The target is a hemerythrin-like domain-containing protein from the Sinorhizobium/Ensifer group, and the binder is a nanobody (VHH) directed at a mostly helical patch on it.

Target sequence, possibly one domain of the full protein: MQQQFSEHHELGQAYRELLSLCDRLETLADSIPRRIDLTSCRVIMTELPEKLRRVHALEEKILFPAVEDRRATDDRDALIARLRAEHDQDERAAAELVHVLKAVLDNRASLSWDAIGYMLRGFFETVRRHVATERLLLWRHA

Starting nanobody: QVQLQESGGGLVQAGGSLRLSCAASGSTVSGNIVGWYRQAPGKQREFVAISFSVGTAYAGSVKGRFTISRDNAKNTVYLQMNSLEPEDTAVYYCNVMKVSGDYWGQGTQVTVSA

Predicted complex (target, then binder):
């Protein structure tokens, strides 16, 4: 009971930190190609993969067992498999973003600014949607 | 060594359709950022479509008419082009972006007659 409350608080903090990075991504996407905030690029490259993996690890520790306890076996297995696939997909997308941002910082990016902008928006919109859905699941199963 | 070969270009009347293919060797298309670009005579190469881990995106001028897709079993990227317009006339290039660098095909000509 007390450990579970502490873990939900830790997950809430992790969500806020990840959503703050999504806000940085949105600001970056709104500013290119006119301006490139190098500090924000470095913060995103440094923090995004780690903070995303932390959210996913906490969700897998806290949320997935709660979902397993409350659903029929087949529905449970399908939902958990989908959530794990989304975690894997988002982590690969974060790695893609970091690679692209590194190329931008090294002045060797070959993708057009339009393509970079679409990648940035696709990523933060996807993460925001996933966080919102998983927070609702956590609320219903906690 | 990564090699990309485009095919499927040709001459088509306005309103028609073409499907471009890009066969890859020396690397997989799965797990990489892939895209299509085009270059009309006297113009700079321009973005057409991209496929990445969380989605696809299109230039505004082709959105709703063109669709990028992949067939991982055939190691091939596709561009389905519908409702073609004379302004779509260009050489179309396939692109694969890897950590080791960007790779481009030789291009395939698409010509849309009025």
């Amino acid at each position: 009971m007390q450990q579970q409350f502490s873990e939900h608080h830790e997950l809430g903090q992790a969500y806020r930190e990840l959503l703050s990075l999504c806000d940085r991504l949105e600001t970056l996407a709104d500013s290119i190609p006119r301006r490139i905030d190098l500090t924000s690029c470095r913060v995103i490259m440094t923090e995004l993969p780690e903070k995303l993996r932390r959210v996913h690890a906490l969700e897998e520790k806290i949320l997935f067992p709660a979902v397993e306890d409350r659903r029929a076996t087949d529905d449970r297995d399908a939902l958990i498999a989908r959530l794990r696939a989304e975690h894997d997909q988002d982590e690969r997308a974060a790695a893609e973003l970091v690679h692209v941002l590194k190329a931008v910082l090294d002045n060797r990016a070959s993708l057009s600014w339009d393509a970079i902008g679409y990648m940035l928006r696709g990523f933060f919109e996807t993460v925001r949607r996933h966080v919102a859905t998983e927070r609702l699941l956590l609320w219903r199963h906690a | 060594q990564v090699q990309l070969q485009e095919s499927g270009g040709g001459l088509v009347q306005a309103g028609g359709s073409l499907r471009l293919s890009c066969a890859a060797s020396g690397s997989t298309v799965s797990g990489n950022i892939v895209g299509w670009y085009r270059q009309a005579p006297g113009k700079q190469r321009e973005f057409v479509a991209i496929s990445f881990s969380v989605g696809t995106a299109y230039a505004g001028s082709v959105k709703g008419r063109f669709t990028i897709s992949r067939d991982n079993a055939k190691n091939t990227v596709y561009l389905q082009m519908n409702s073609l317009e004379p302004e779509d006339t260009a050489v179309y290039y396939c692109n694969v972006m890897k950590v080791s660098g960007d790779y481009w095909g030789q291009g395939t000509q698409v010509t849309v007659s009025a």

The site spans two helical stretches of the target, Gln89 to Ala103 and Asp114 to Thr126, and the loop from Arg108 to Ser112 between them. Numbering is sequential along each chain and follows no antibody scheme.

All structures and effects on binding described here come from computational prediction, not measurement. Each mutant is compared with its parent, the best design up to that point.

## Phe52Arg and Tyr58Phe

Combining Phe52Arg and Tyr58Phe in CDR2 is computed to be unfavorable. In the parent, Phe52 rests on the target's Met119, and the backbone of Tyr58 hydrogen-bonds to the target's Tyr118. The mutant cannot be placed reliably, so its contacts are unknown. A charge beside methionine may be costly, but neither change can be singled out.

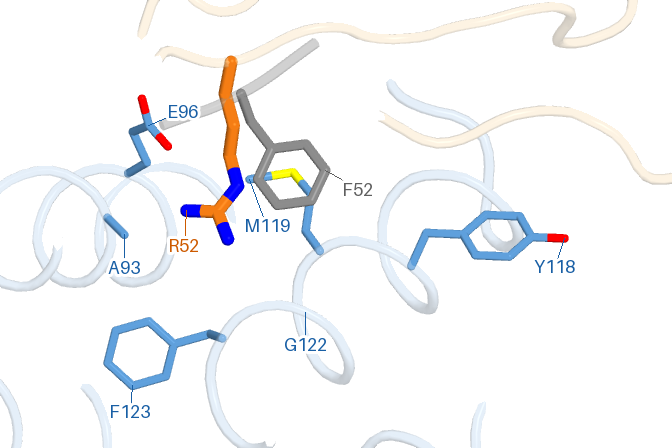
Phe52Arg overlaid on the parent's pose, with the old side chain gray, the new one orange, and target residues including Tyr118 and Met119 blue. Throughout, dashed lines are the polar contacts of just the one model drawn; the text follows the consensus of the predictions, so the two can differ.

## Tyr58Asn

Tyr58Asn is predicted to be harmless but brings no gain, so the parent stays. Asn58 keeps the hydrogen bond to the target's Tyr118. That bond uses the binder's backbone, which probably explains why a much smaller side chain serves equally well.

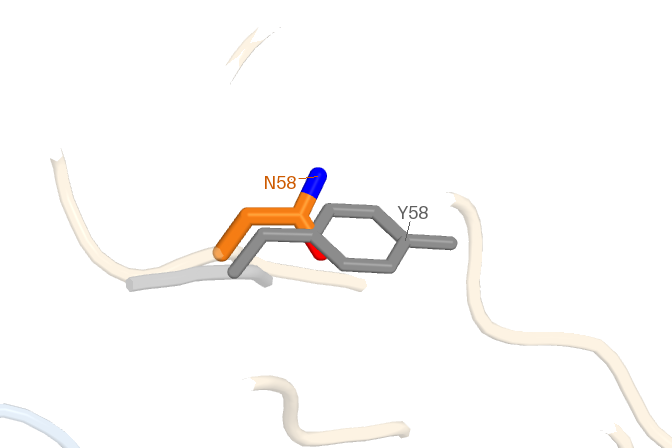
Tyr58Asn, with no target residue near enough to be drawn.

## Phe52Lys

With Phe52Lys alone, the modelled interaction gets weaker. A flexible, charged chain replaces the ring that lay against the target's Met119, and again no dependable pose emerges. The result suggests that this spot prefers a hydrophobic partner.

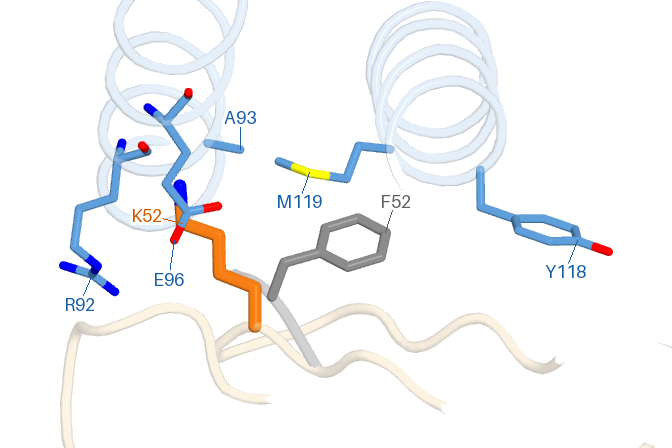
Phe52Lys overlaid on the parent's pose, near target Glu96, Tyr118 and Met119.

## Ala57Gly

Ala57Gly, in CDR2, ranks higher and becomes the parent. The alanine sat against the target's Tyr118, which glycine only grazes. That tyrosine now meets the binder's Phe52 instead of framework Phe47, which picks up the target's Ser112. Removing the methyl group may let the binder settle more comfortably around the tyrosine ring.

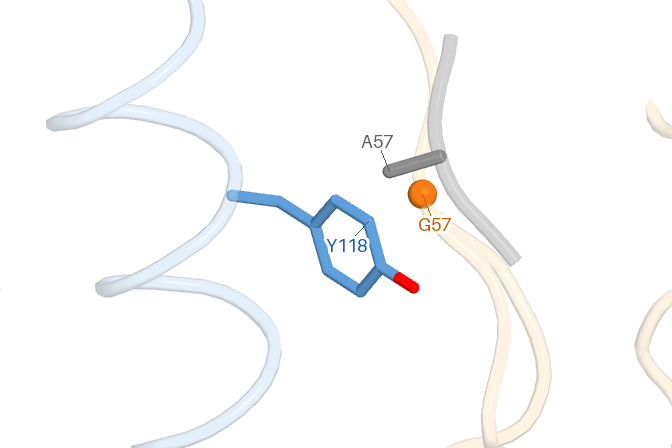
Ala57Gly beside target Tyr118.

## Val99Asn

The predicted effect of Val99Asn, in CDR3, is neutral, and the change is not kept. Valine's nonpolar contact with the target's His99 gives way to a hydrogen bond with the same residue. Histidine can take either kind of partner, so the exchange may be roughly even.

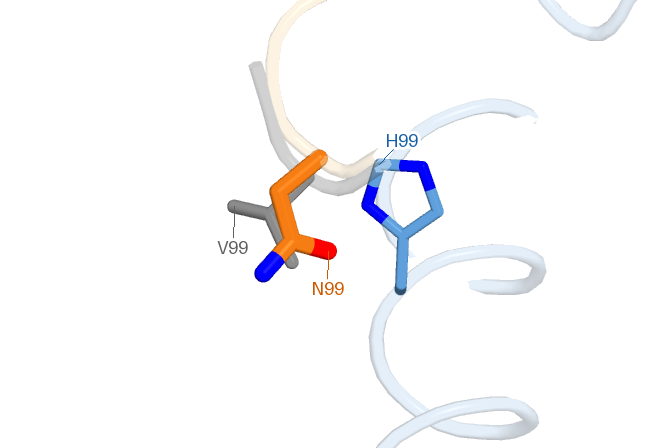
Val99Asn beside target His99.

## Val54Ile and Gly57Ala

Val54Ile with the reversion Gly57Ala is predicted to be harmful. In CDR2, Ile54 keeps valine's contacts with the target's Gln89, Ala93 and Thr126, and trades Gly122 for Phe123. Ala57 returns to the target's Tyr118, which the binder's Phe52 loses. Since alanine has already ranked below glycine, the reversion could account for the drop, leaving isoleucine's own effect unclear.

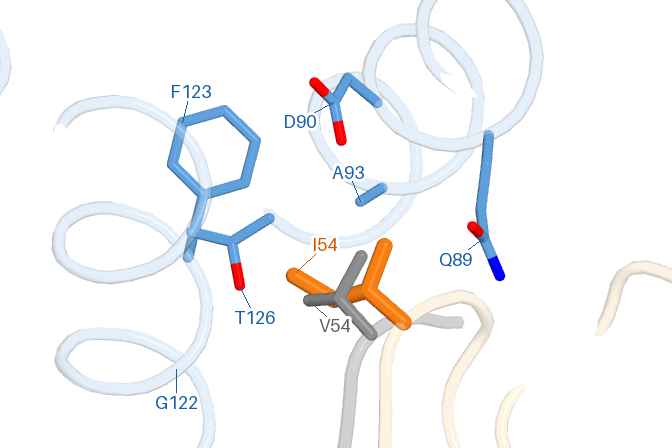
Val54Ile among target Gln89, Ala93, Phe123 and Thr126.

## Val54Leu and Asp102Ser

Together, Val54Leu and Asp102Ser make the modelled interaction stronger, and both are carried forward. Leu54 reaches the target's Phe123 in place of Gly122, a plausible hydrophobic match. In CDR3, Ser102 preserves aspartate's hydrogen bond to the target's Ser110 without the charge. The binder's framework Tyr37 also gains a hydrogen bond to the target backbone at Ser112. The credit cannot be assigned to either change alone.

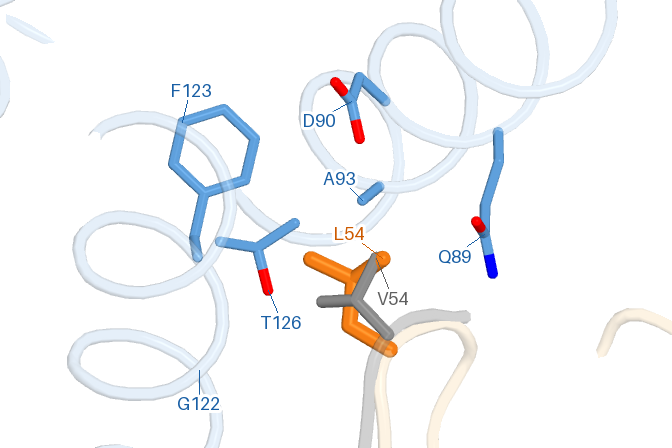
Val54Leu among target Gln89, Ala93, Gly122, Phe123 and Thr126.

## Ile33Tyr and Ile50Ala

The mutant carrying Ile33Tyr in CDR1 and Ile50Ala in CDR2 ranks far lower. Both isoleucines lie against the target's Leu111 and Met119 in the parent. Tyr33 touches target Leu111 and Ala115 but leaves Glu96 and Met119, while Ala50 makes no lasting contact. The pair probably spoils a close hydrophobic fit around the methionine.

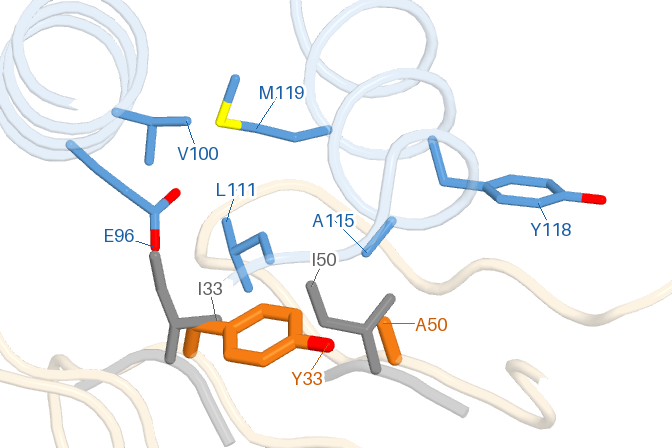
Ile33Tyr and Ile50Ala facing target Glu96, Leu111, Ala115 and Met119.

## Gly57Leu

Gly57Leu is computed to be strongly unfavorable. Leucine presses on the target's Ala115 and Tyr118, where glycine made hardly any contact. Meanwhile, the binder's Ile33 loses target Met119, and its Tyr37 loses the bond to target Ser112. The added bulk seems to wedge other parts of the interface apart.

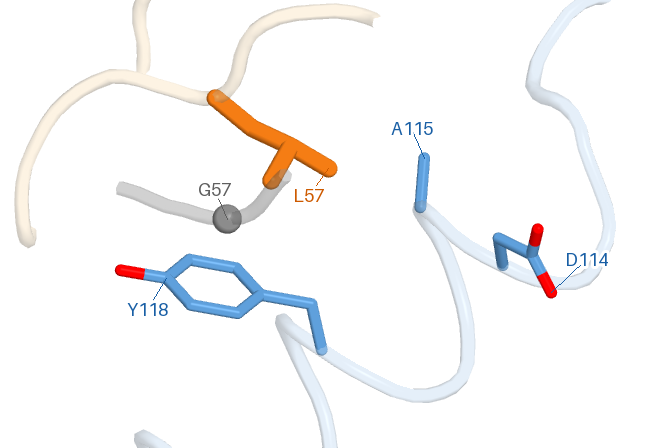
Gly57Leu against target Asp114, Ala115 and Tyr118.

## Gly57Val and Tyr58Phe

The modelled interaction gets much weaker with Gly57Val and Tyr58Phe. Val57 now leans on the target's Tyr118, and binder residue 58 loses its backbone bond to that tyrosine. The binder's Ile33 and Ile50 also part from target Met119 and Ala115, respectively. Crowding at position 57 would fit the alanine and leucine results, though Phe58 may contribute.

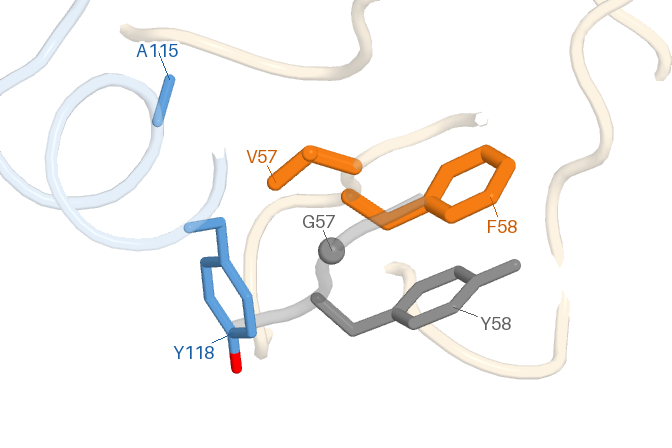
Gly57Val and Tyr58Phe near target Ala115 and Tyr118.

## Thr56Pro and Ser102Gln

For Thr56Pro with Ser102Gln, the predicted effect is strongly negative. Gln102 keeps the hydrogen bond to the target's Ser110 and adds another to its backbone. In CDR2, Pro56 loses threonine's faint contact with the target's Tyr118, and Phe52 leaves that tyrosine too. Proline's rigid backbone may distort the loop, but its effect is not isolated.

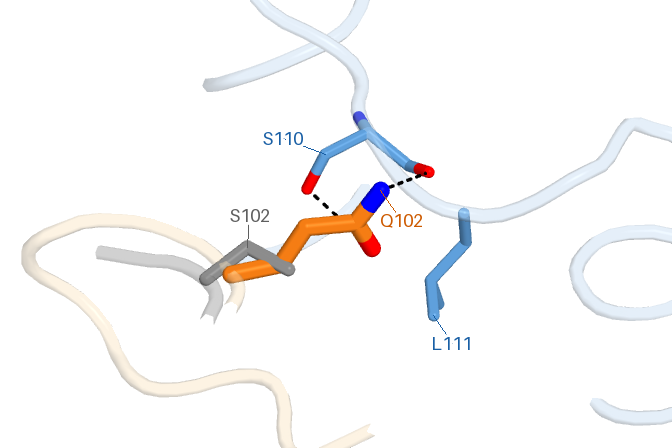
Ser102Gln beside target Ser110 and Leu111.

## Ser102Tyr

Ser102Tyr ranks about level with the parent, so serine stays. Where serine hydrogen-bonded to the target's Ser110, tyrosine bonds to that residue's backbone and lies along both it and Ala109. This part of the target loop appears to accommodate very different sizes.

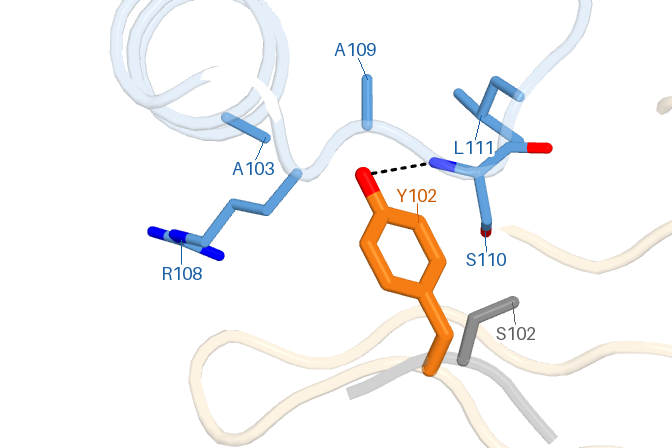
Ser102Tyr along target Arg108, Ala109, Ser110 and Leu111.

## Leu54Gln

Leu54Gln is predicted to be harmful. Glutamine retains the target's Ala93, Phe123 and Thr126 and adds a hydrogen bond to the Phe123 backbone, but loses Gln89. One new bond probably does not repay the cost of taking an amide out of water and into a partly hydrophobic site.

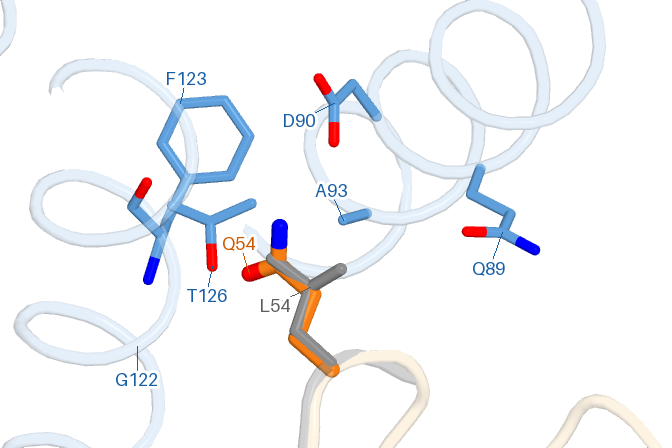
Leu54Gln among target Gln89, Ala93, Phe123 and Thr126.

## Leu54Asn

With Leu54Asn, the design ranks far lower. Asparagine gives up leucine's contact with the target's Phe123, while forming hydrogen bonds to Asp90 and, through its own backbone, Thr126. The binder's Ile50 loses target Ala115 and Met119, and its Phe52 loses target Tyr118. Satisfying the shorter polar side chain may draw CDR2 away from its hydrophobic contacts.

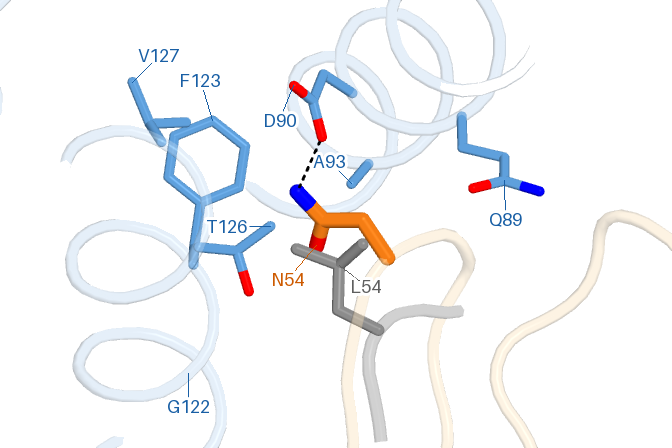
Leu54Asn among target Gln89, Asp90, Phe123 and Thr126.

## Ile50Tyr and Val99Gly

Pairing Ile50Tyr with Val99Gly is computed to be highly unfavorable. The parent's Ile50 fits against target Leu111, Ala115 and Met119, and its Val99 against target His99. Tyrosine may be too large, and glycine offers no side chain, but the mutant's pose is too uncertain to confirm either explanation.

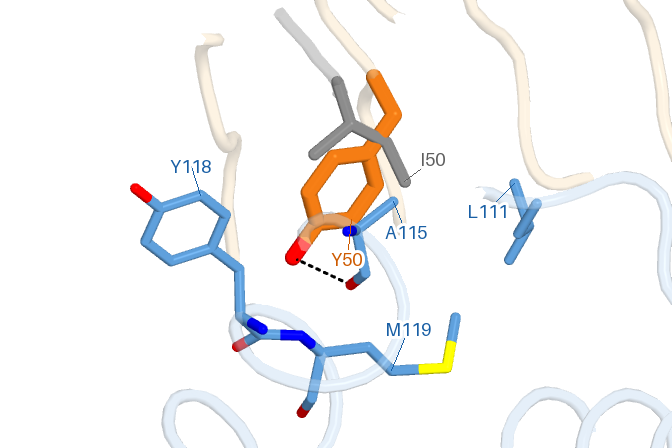
Ile50Tyr with target Leu111, Ala115, Tyr118 and Met119.

## Phe52Leu

Phe52Leu weakens the modelled interaction. Leucine still touches the target's Met119 but exchanges Tyr118 for Glu96, and the binder's Ile33 and Ile50 both lose the methionine. Hydrophobicity alone appears insufficient here, perhaps because the broad aromatic ring is better shaped to span tyrosine and methionine.

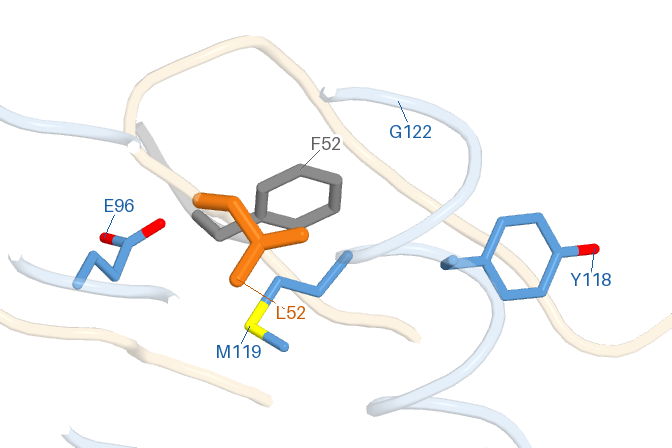
Phe52Leu near target Glu96, Tyr118, Met119 and Gly122.

## Gly101Arg

Gly101Arg, in CDR3, is predicted to be helpful and joins the parent. Neither glycine nor arginine holds a consistent contact with the target. However, the neighboring binder residue Ser100 gains hydrogen bonds to the target's His99 backbone and Arg108, while the binder's Lys98 loses its backbone bond to that histidine. The benefit is probably indirect, through a change in loop shape.

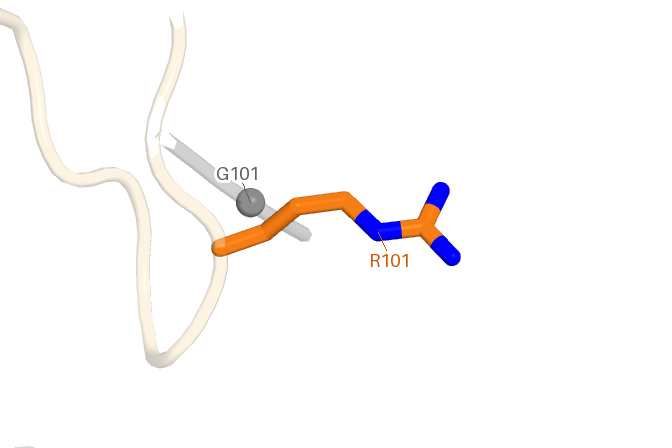
Gly101Arg, with no target residue close enough to appear.

## Ile33Leu and Ser100Glu

The predicted effect of Ile33Leu with Ser100Glu is negative. Leu33 keeps the target's Glu96 and Met119 but no longer reaches Leu111. Glu100 loses both of serine's hydrogen bonds and only brushes the target's Arg108, despite their opposite charges. Either loss could explain the result.

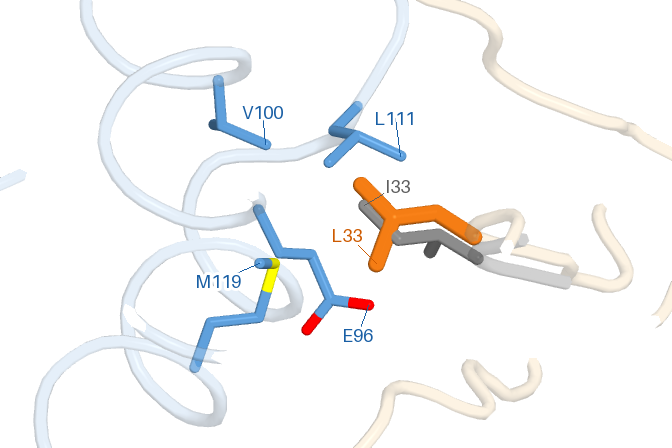
Ile33Leu facing target Glu96, Val100, Leu111 and Met119.

## The resulting design

The best design carries Val54Leu, Ala57Gly, Gly101Arg and Asp102Ser. It ranks far higher than the starting nanobody, and its interface is predicted with confidence.

Final sequence: QVQLQESGGGLVQAGGSLRLSCAASGSTVSGNIVGWYRQAPGKQREFVAISFSLGTGYAGSVKGRFTISRDNAKNTVYLQMNSLEPEDTAVYYCNVMKVSRSYWGQGTQVTVSA

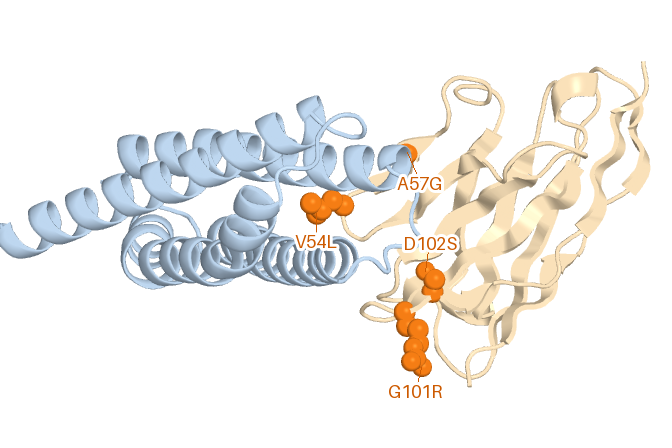
The whole final complex, with the target pale blue, the binder pale orange, and side chains that differ from the start as orange spheres.

## What the target wants

The predictions favor a hydrophobic center in which the binder's Ile33, Phe47, Ile50 and Phe52 cover the target's Leu111, Ala115, Tyr118 and Met119. Among the residues tried, they prefer aromatic phenylalanine at binder position 52, glycine at 57, and nonpolar leucine at 54, reaching toward the target's Phe123.

Modelled hydrogen bonds surround this center, running from binder to target as Ser53 to Gln89 and Glu96, Tyr37 to Ser112, the Tyr58 backbone to Tyr118, Ser100 to His99 and Arg108, and Ser102 to Ser110. Binder positions 58 and 99 tolerate asparagine, 102 tolerates tyrosine, and arginine is favored over glycine at 101.

The predictions argue against positive charge at 52, polar amides at 54 and bulk at 57. On the less direct evidence of paired changes, they also discourage proline at 56 and replacing Ile33, Ile50 or Ser100. An extra local contact or hydrogen bond tends not to pay when the hydrophobic center loosens to make room for it.